Fitting a nanobody to a greasy, charged surface

A surface that mixes oily and charged side chains poses two problems at once: the oily groups are best hidden from water, while any charge buried along with them needs a partner. The site here is such a surface, a mostly helical patch on a DUF7768 domain-containing protein from an unclassified Campylobacter. All structures and binding outcomes below are computed predictions, not laboratory measurements.

The target sequence: MKNVKRIYVCSPYTALKEFGDNVVRLYALKALKSANAFYADDRVELFSPVLTNMYTCEHLSHDEAMQICFAQLRSCDELFIGGELRTTFFSKGITMEYKFAKEQGVPVVFEDEIFKRFYEKEVSHAKA

The starting nanobody: EVQLVESGGGLVQAGGSLRLSCVASGITLEDYLLAWYRQPPGNERDWVATIYEDLTSYADSVKGRFTVSRDNAKNTLYLQMNSLEPEDTATYYCWDAFRDIWGQGTLVTVSS

Folding the sequences together gives this model.
């Protein structure tokens, strides 16, 4: 019996929020499309914390919402980082999710080698 | 004080080629992640190609036709565009990832 992996597909939220909910949803969909292509030959459940939480956590502070996201991330098998390059790299939320996954031993998977090298070189060293 | 200036855009017939340049001042390009984006008329700005150290990556729509490169001595990023098609018509921008700085853009028009 095959086990279905749960993949946490992060995408930018806070920096995009000023441009409207449609922009936030568009970029979450870009990340999901990237993950779908990456895992095309695998049996996976793709989970978008942004699409899941954006309308149910509006009453929470950023820190409270991030704690919910961290709980969801701990329940997933892998963290996937991909999608639109610029908005992903500048996302504070994704940076926090990346660091949390590394701390908790959740495997981090990247869309390509450029994403991987950026996070491993620049994000890991940006803040002690 | 970091500035990026694109050039090389223009009108070209389908099947033709252009080379875009992005000249940087205030930084040394060899250490930075640089990308080309394009904005077709009436549409959002879309990623085209990235160069970071020895790595390159391309959008599926341009793979095999476009090549990103840089010349560190000239502090210049290039986009070689071959086999151009009308859907490549757009304003092309270079972008420095670490400073989140864009150039002014250069218009490429591909006629059938």
């Amino acid at each position: 019996m095959k086990n279905v992996k749960r993949i946490y597909v992060c995408s930018p939220y806070t920096a995009l929020k000023e441009f409207g909910d449609n922009v936030v949803r568009l970029y979450a969909l870009k990340a999901l499309k990237s993950a779908n292509a990456f895992y095309a030959d695998d049996r996976v459940e793709l989970f978008s914390p942004v699409l899941t939480n954006m309308y149910t956590c509006e009453h929470l502070s950023h820190d409270e919402a991030m704690q919910i996201c961290f709980a969801q991330l701990r329940s997933c098998d892998e963290l996937f980082i991909g999608g639109e390059l610029r908005t992903t790299f500048f996302s504070k939320g994704i940076t926090m999710e990346y660091k949390f996954a590394k701390e908790q031993g959740v495997p981090v998977v990247f869309e390509d080698e450029i994403f991987k090298r950026f996070y491993e070189k620049e994000v890991s060293h940006a803040k002690a | 004080e970091v500035q990026l200036v694109e050039s090389g855009g223009g009108l070209v017939q389908a099947g033709g080629s252009l080379r875009l340049s992005c000249v940087a001042s205030g930084i040394t390009l060899e250490d930075y992640l640089l990308a080309w984006y394009r904005q077709p008329p009436g549409n959002e700005r879309d990623w085209v190609a990235t160069i970071y150290e020895d790595l390159t990556s391309y959008a599926d729509s341009v793979k095999g036709r476009f090549t990103v490169s840089r010349d560190n001595a000239k502090n210049t990023l290039y986009l070689q565009m071959n086999s151009l098609e009308p859907e490549d018509t757009a304003t092309y921008y270079c972008w420095d990832a670490f400073r989140d700085i864009w150039g002014q853009g250069t218009l490429v028009t591909v006629s059938s």

Numbering runs sequentially along each chain, without an antibody scheme. Every mutation is in the binder, and each candidate is compared with the baseline, the best design so far.

How is predicted binding affected by p.Leu33Ala with p.Thr50Val? Positively, and this candidate becomes the baseline. In CDR1, Ala33 nearly loses the contact that leucine makes with target Phe89. In CDR2, Val50 keeps threonine's place against target Leu85 and Ile114, while framework Trp47 gains contact with that leucine. Swapping a hydroxyl for a methyl may suit these oily neighbors, but neither mutation is tested alone.

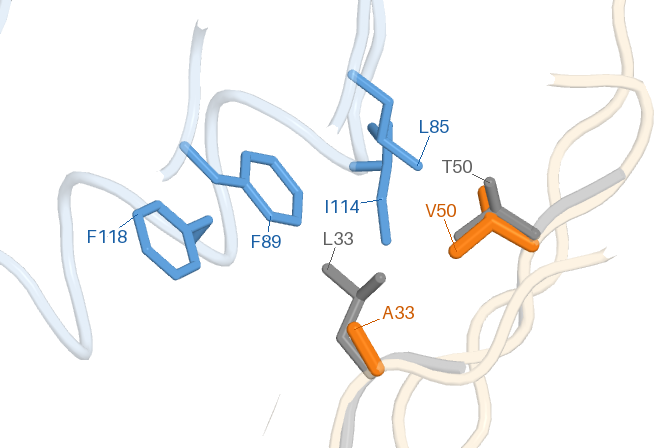
Binder p.Thr50Val and p.Leu33Ala beside target Leu85, Phe89, Ile114 and Phe118, with old side chains gray, new ones orange and target residues blue. Dashes in these pictures mark polar contacts in a single prediction; some don't hold up in repeat predictions, and the text doesn't count them.

Is predicted binding better after p.Val50Thr, p.Ala97Tyr and p.Arg99Thr, or not? Not; it is far worse. In CDR3, Tyr97 reaches target Phe89, Phe90 and Phe118, where alanine only grazes Phe90. Position 50 keeps its partners and 99 has no steady one. However, binder Trp95 leaves target Leu85, and binder Tyr52 stops packing against target Glu122. Added aromatic contact is evidently no guarantee.

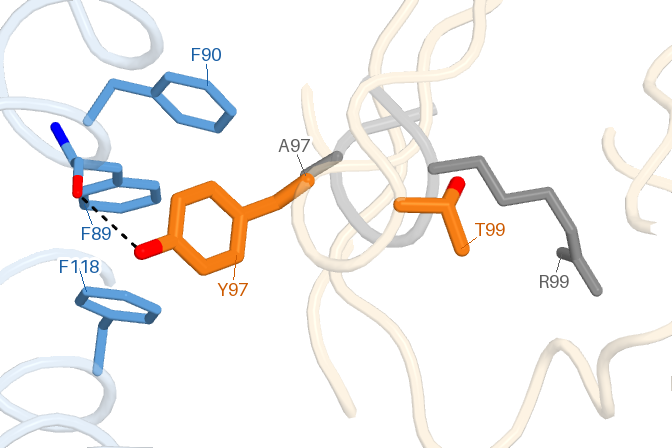
Binder p.Ala97Tyr and p.Arg99Thr near target Phe89, Phe90 and Phe118.

Which is predicted to bind more strongly, the baseline or a candidate with p.Tyr52Leu, p.Leu55Tyr and p.Ala97Gln? The baseline, by far; the candidate cannot be placed reliably. In the baseline's CDR2, Tyr52 lies against target Ile114 and Arg117 and hydrogen-bonds to Glu122, while binder Leu55 covers target Glu113, Ile114 and Arg117. Leucine at 52 cannot make that bond, one possible cause.

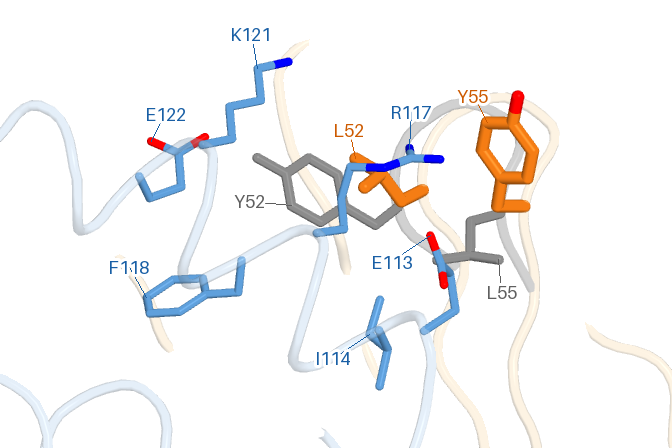
Binder p.Tyr52Leu and p.Leu55Tyr, overlaid on the baseline pose, near target Glu113, Ile114, Arg117 and Glu122.

Up, down or flat: where do p.Tyr52Leu and p.Ser57Met send predicted binding? Sharply down, with no dependable pose. Tyr52 again loses its ring and hydroxyl, and methionine cannot reproduce the hydrogen bond from binder Ser57 to target Asp112. The repeated loss casts suspicion on the change at 52.

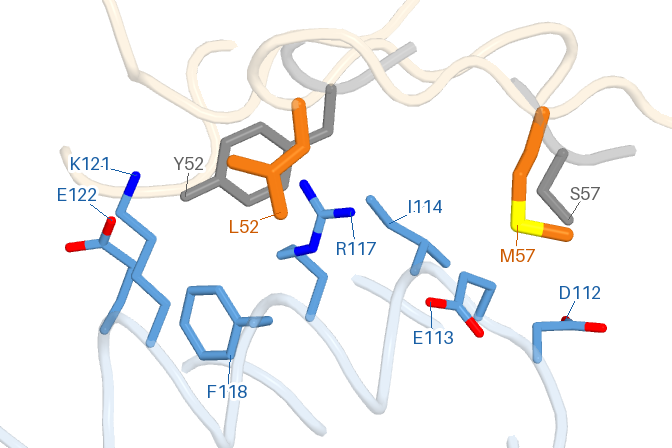
Binder p.Tyr52Leu and p.Ser57Met near target Asp112, Ile114, Arg117 and Glu122.

What do p.Tyr32Asn, p.Tyr52Arg and p.Asp100Arg do to modelled binding? They weaken it greatly, leaving the pose uncertain. In the baseline, both tyrosines touch target Glu122, and CDR3's Asp100 forms a salt bridge with target Arg86. The new arginines would sit near target Arg117 and Arg86, so repulsion is plausible.

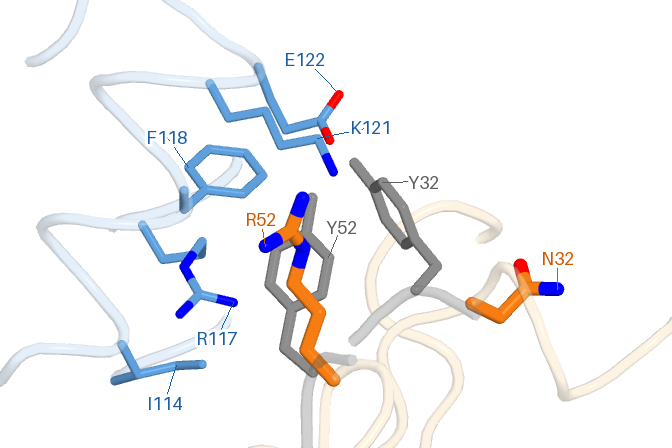
Binder p.Tyr52Arg and p.Tyr32Asn, overlaid on the baseline pose, near target Arg117, Lys121 and Glu122.

Do p.Ala33Leu, p.Ala97Tyr and p.Arg99Thr improve predicted binding, or not? They do, and all three carry forward. Leu33 regains target Phe89, Tyr97 settles against target Phe90 and Phe118, and Thr99 still lacks a steady partner. Binder Trp47 adds a hydrogen bond to the backbone of target Gly83, though several packing contacts lapse. The same CDR3 pair fares poorly alongside Ala33 and Thr50, so its value seems to depend on its neighbors.

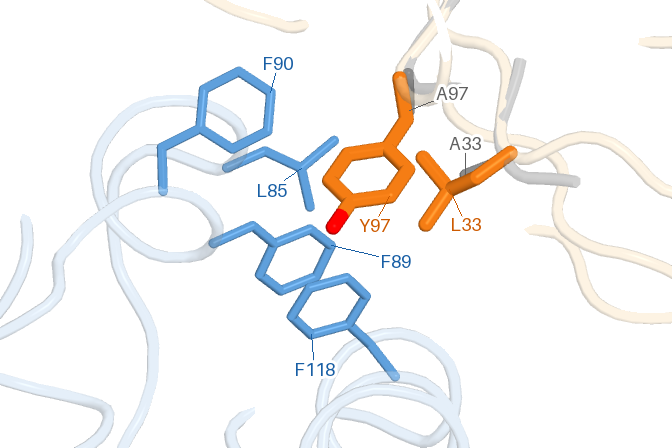
Binder p.Ala97Tyr and p.Ala33Leu near target Leu85, Phe89, Phe90 and Phe118.

Rank p.Leu33Ala, p.Val50Thr and p.Tyr97Phe together against the baseline: which should bind more strongly? The baseline, by a wide predicted margin. Ala33 lets go of target Phe89, and the ring at 97 moves from target Phe90 and Phe118 to Leu85 and Phe89. Thr50 keeps valine's contacts. This is another large loss with Ala33 and Thr50 together, a pair that may cover the oily patch poorly.

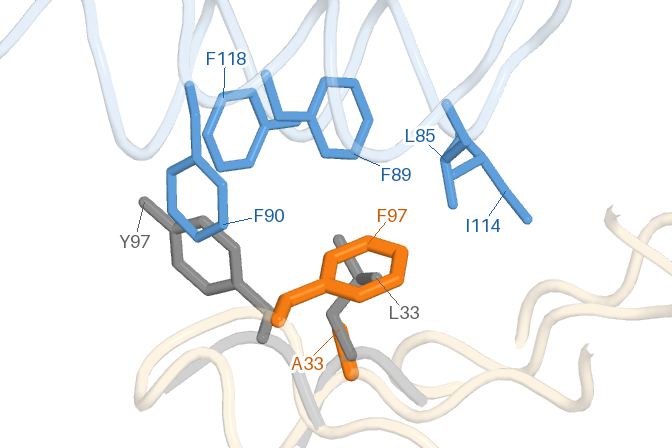
Binder p.Tyr97Phe and p.Leu33Ala near target Leu85, Phe89, Phe90 and Phe118.

Does computed binding go up, down or stay flat with p.Val50Phe, p.Asp54Gln and p.Thr56Val? Far down, and no convincing complex forms. Phenylalanine may crowd the space valine fills against target Leu85 and Ile114, while neutral glutamine forfeits the salt bridge from binder Asp54 to target Arg117. Binder Thr56 only brushes target Ile114 to begin with.

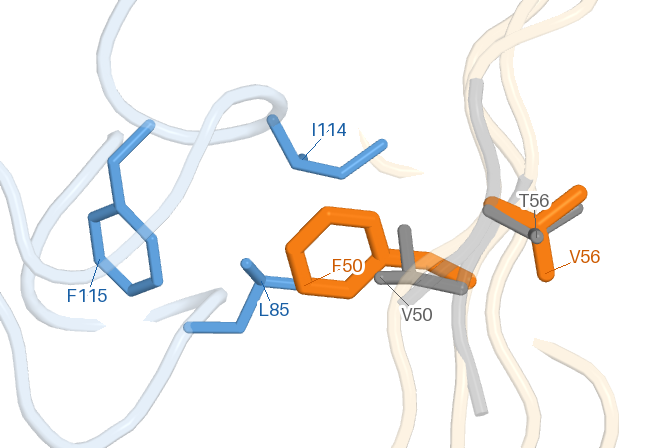
Binder p.Val50Phe and p.Thr56Val, overlaid on the baseline pose, near target Leu85, Ile114 and Phe115.

How does predicted binding respond to p.Thr28Ser with p.Tyr97Gly? Negatively. Position 28 in CDR1 has no steady contact either way, whereas glycine at 97 gives up the ring against target Phe90 and Phe118. The lost ring is the likelier cause, even though binder Leu33 now reaches target Phe118.

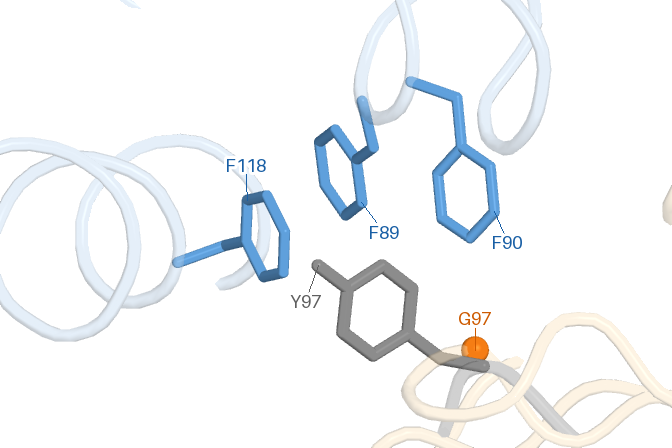
Binder p.Tyr97Gly near target Phe89, Phe90 and Phe118.

Is modelled binding better after p.Val50Tyr, p.Ser57Gly and p.Tyr97Gly, or not? No, it is much worse. Tyr50 still touches target Leu85 and Ile114, but Gly57 drops the hydrogen bond to target Asp112, and Gly97 hardly reaches target Phe90. Binder Asp46 also loses a salt bridge to target Lys30. The fall exceeds the previous one, implicating 50, 57 or both.

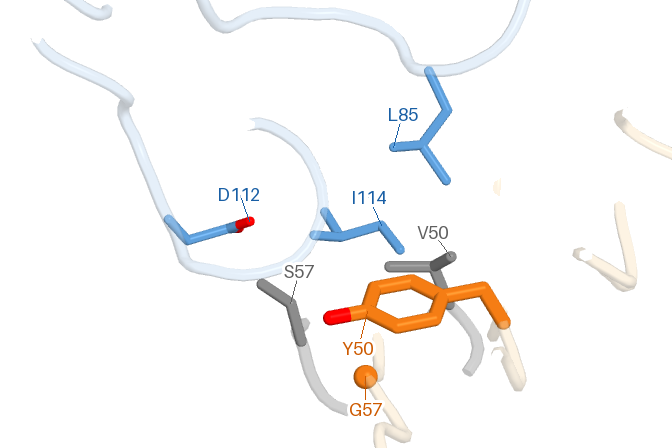
Binder p.Val50Tyr and p.Ser57Gly near target Leu85, Asp112 and Ile114.

Between the baseline and a candidate with p.Glu53Pro, p.Leu55Phe and p.Asp100Ala, which is the stronger predicted binder? The baseline, by a long way; the candidate finds no trustworthy pose. It loses the salt bridges from binder Glu53 to target Arg117 and Lys121, and from binder Asp100 to target Arg86. Proline may also distort CDR2, and the ring replacing Leu55 may fit poorly against target Ile114.

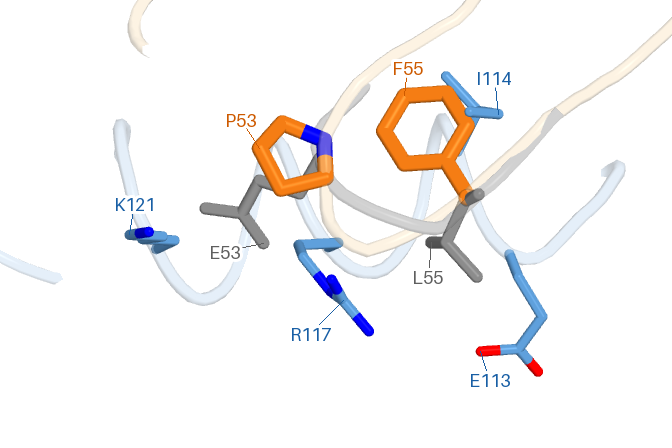
Binder p.Leu55Phe and p.Glu53Pro, overlaid on the baseline pose, near target Glu113, Ile114, Arg117 and Lys121.

Up, down or flat: what is predicted for binding with p.Tyr32Lys and p.Val50Thr? Up, making this the new baseline. Neither residue at 32 holds a steady contact, and Thr50 keeps target Leu85 and Ile114. The differences lie elsewhere: binder Leu33, Trp95 and Tyr97 gain target Phe118, Leu85 and Phe89, respectively. Binder Asp46 loses its bridge to target Lys30 but escapes the like charge of target Glu84. Fuller packing may explain the gain, though neither mutation can be credited alone.

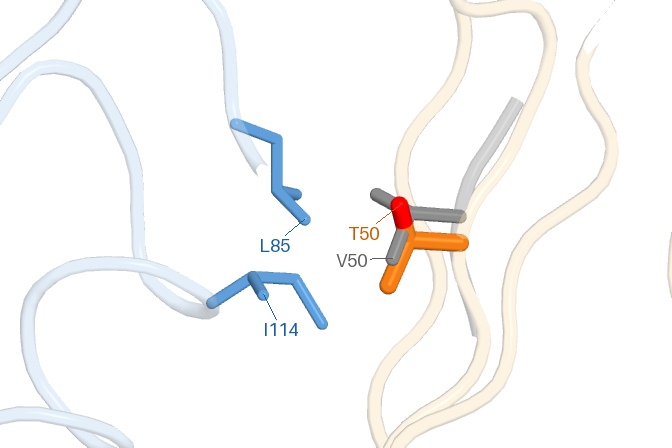
Binder p.Val50Thr beside target Leu85 and Ile114.

How is expected binding affected by p.Leu55Lys with p.Tyr97Leu? Very negatively, with no reliable pose. Lysine brings a positive charge to where leucine rests against target Ile114 and Arg117. Leucine at 97 stays oily but lacks the broad ring that spans target Phe89, Phe90 and Phe118. Either could be responsible.

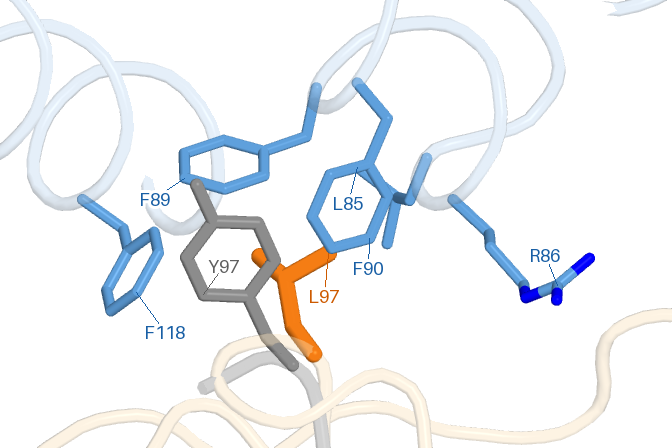
Binder p.Tyr97Leu near target Phe89, Phe90 and Phe118.

Is predicted binding better with p.Leu33Phe, p.Tyr97Met and p.Phe98Tyr, or not? It is far worse. Phe33 keeps target Phe89 but trades Phe118 for Leu85 and Ile114. Met97 misses target Phe89, and Tyr98 hydrogen-bonds to target Glu122 where phenylalanine simply packs. Binder Tyr52 and Glu53 stop packing against target Phe118 and Lys121, respectively, so the new contacts may come at the expense of overall fit.

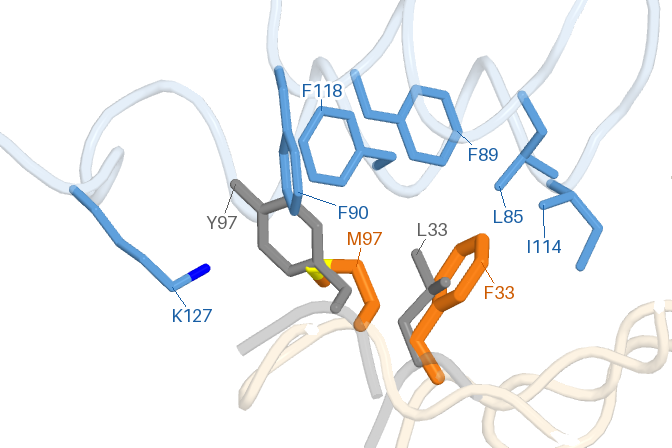
Binder p.Leu33Phe and p.Tyr97Met near target Leu85, Phe89, Phe90, Ile114 and Phe118.

Set p.Glu53Ile with p.Phe98Leu against the baseline: which is modelled as binding more strongly? The baseline, by far. Ile53 cannot form glutamate's salt bridges and scarcely meets target Arg117 and Lys121, while Leu98 loses target Glu122. Binder Asp54 also loses its bridge to target Arg117, suggesting that the neighboring acids work together.

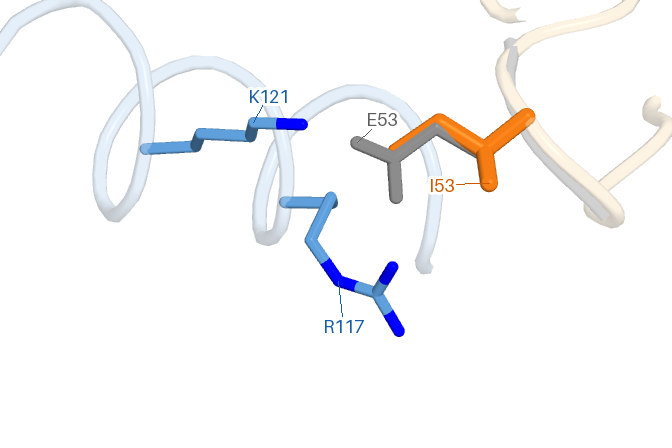
Binder p.Glu53Ile near target Arg117 and Lys121.

Do p.Thr50Val and p.Asp100Arg move predicted binding up, down or nowhere? Steeply down. Val50 keeps the same partners. Arg100 still touches target Phe90, but a like charge replaces the salt bridge to target Arg86, and binder Tyr37 and Trp95 lose packing against target Glu84 and Leu85. Since earlier baselines accommodate valine, the charge reversal is the likelier cause.

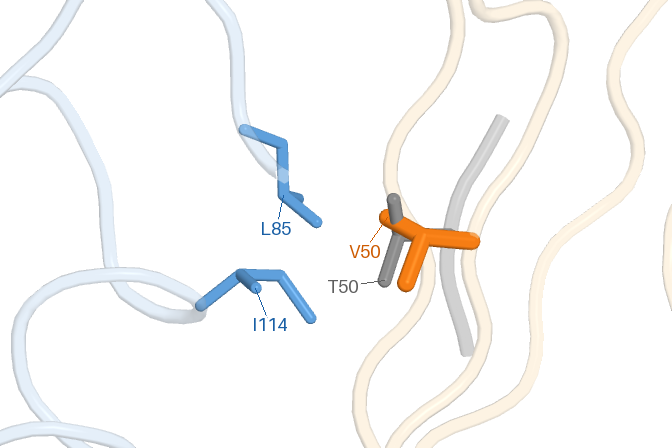
Binder p.Thr50Val beside target Leu85 and Ile114.

What happens to computed binding with p.Asp54Phe and p.Asp100Tyr? It suffers greatly, and the pose becomes uncertain. Both mutations replace an acid with a ring, removing salt bridges to target Arg117 and Arg86. Aromatic rings can stack against arginine, but here they apparently cannot substitute for opposite charge.

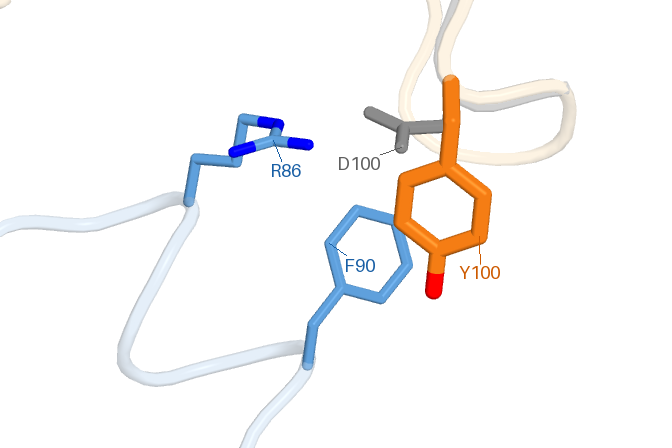
Binder p.Asp100Tyr, overlaid on the baseline pose, near target Arg86 and Phe90.

Is expected binding better after p.Leu33Pro, p.Tyr52Arg and p.Tyr97Asn, or not? It is much worse, without a credible pose. All three original side chains touch target Phe118, and Leu33 and Tyr97 also share target Phe89. Their replacements probably strip much of the cover from this aromatic cluster.

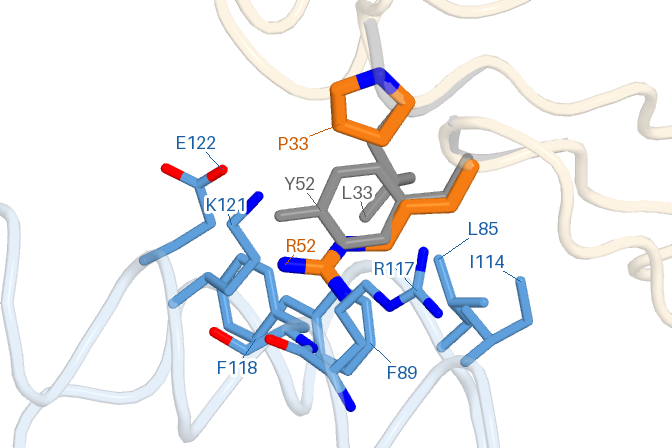
Binder p.Tyr52Arg and p.Leu33Pro, overlaid on the baseline pose, near target Phe89, Arg117, Phe118 and Glu122.

Which ranks higher for predicted binding, the baseline or a candidate with p.Thr50Gly and p.Tyr52Arg? The baseline, by far; the candidate has no dependable placement. Glycine removes the side chain against target Leu85 and Ile114. Arginine might pair with target Glu122, but it would lie near target Arg117 and lacks tyrosine's ring for target Ile114 and Phe118.

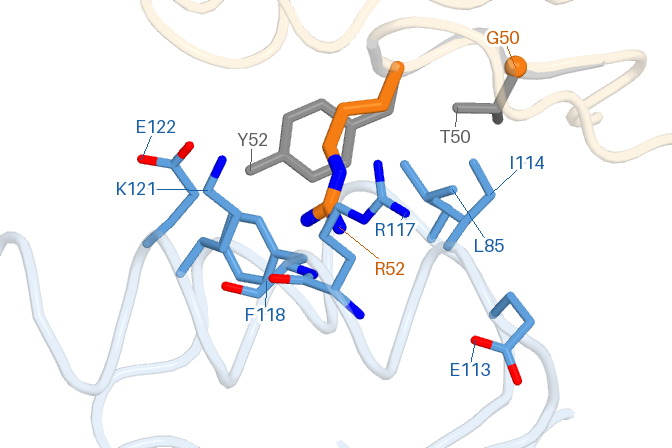
Binder p.Tyr52Arg and p.Thr50Gly, overlaid on the baseline pose, near target Leu85, Ile114, Arg117, Phe118 and Glu122.

The best design overall carries p.Tyr32Lys, p.Ala97Tyr and p.Arg99Thr relative to the start, with positions 33 and 50 back at their original residues. It is predicted to bind far better than the starting nanobody, with a confidently modelled interface.

Its sequence: EVQLVESGGGLVQAGGSLRLSCVASGITLEDKLLAWYRQPPGNERDWVATIYEDLTSYADSVKGRFTVSRDNAKNTLYLQMNSLEPEDTATYYCWDYFTDIWGQGTLVTVSS

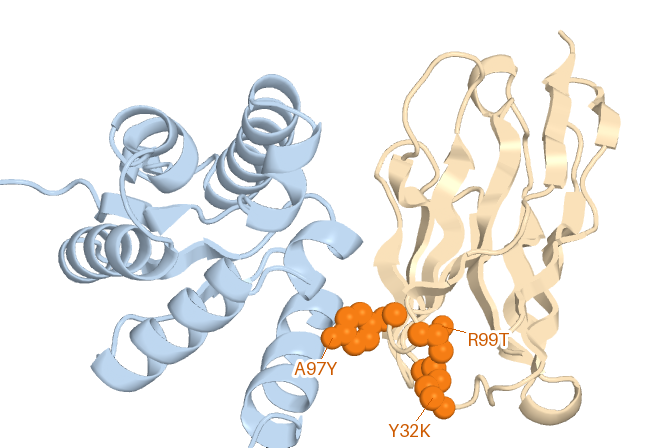
The final complex, with the target pale blue, the binder pale orange and side chains that differ from the start as orange spheres.

So what does this target want? The predictions favor well-fitted cover for its oily center. Binder Leu33, Trp95 and Tyr97 together cover target Phe89, Phe90 and Phe118, while a compact threonine or valine at 50 meets target Leu85 and Ile114. Binder Tyr52 combines packing with a hydrogen bond to target Glu122, flanked by Leu55 and Phe98. Framework Tyr37, Trp47 and Trp102 engage target Glu84, Leu85 and Arg86. Binder Lys32 and Thr99 make no steady contact, so their roles remain unclear.

Around that center, the predictions favor acids at binder positions 53, 54 and 100, facing target Arg117, Lys121 and Arg86. They disfavor candidates that neutralize or reverse those charges, replace Tyr52, put a ring or glycine at 50, remove the ring from Tyr97, or pair Ala33 with Thr50. Because every candidate changes several residues, these preferences are inferred from combinations.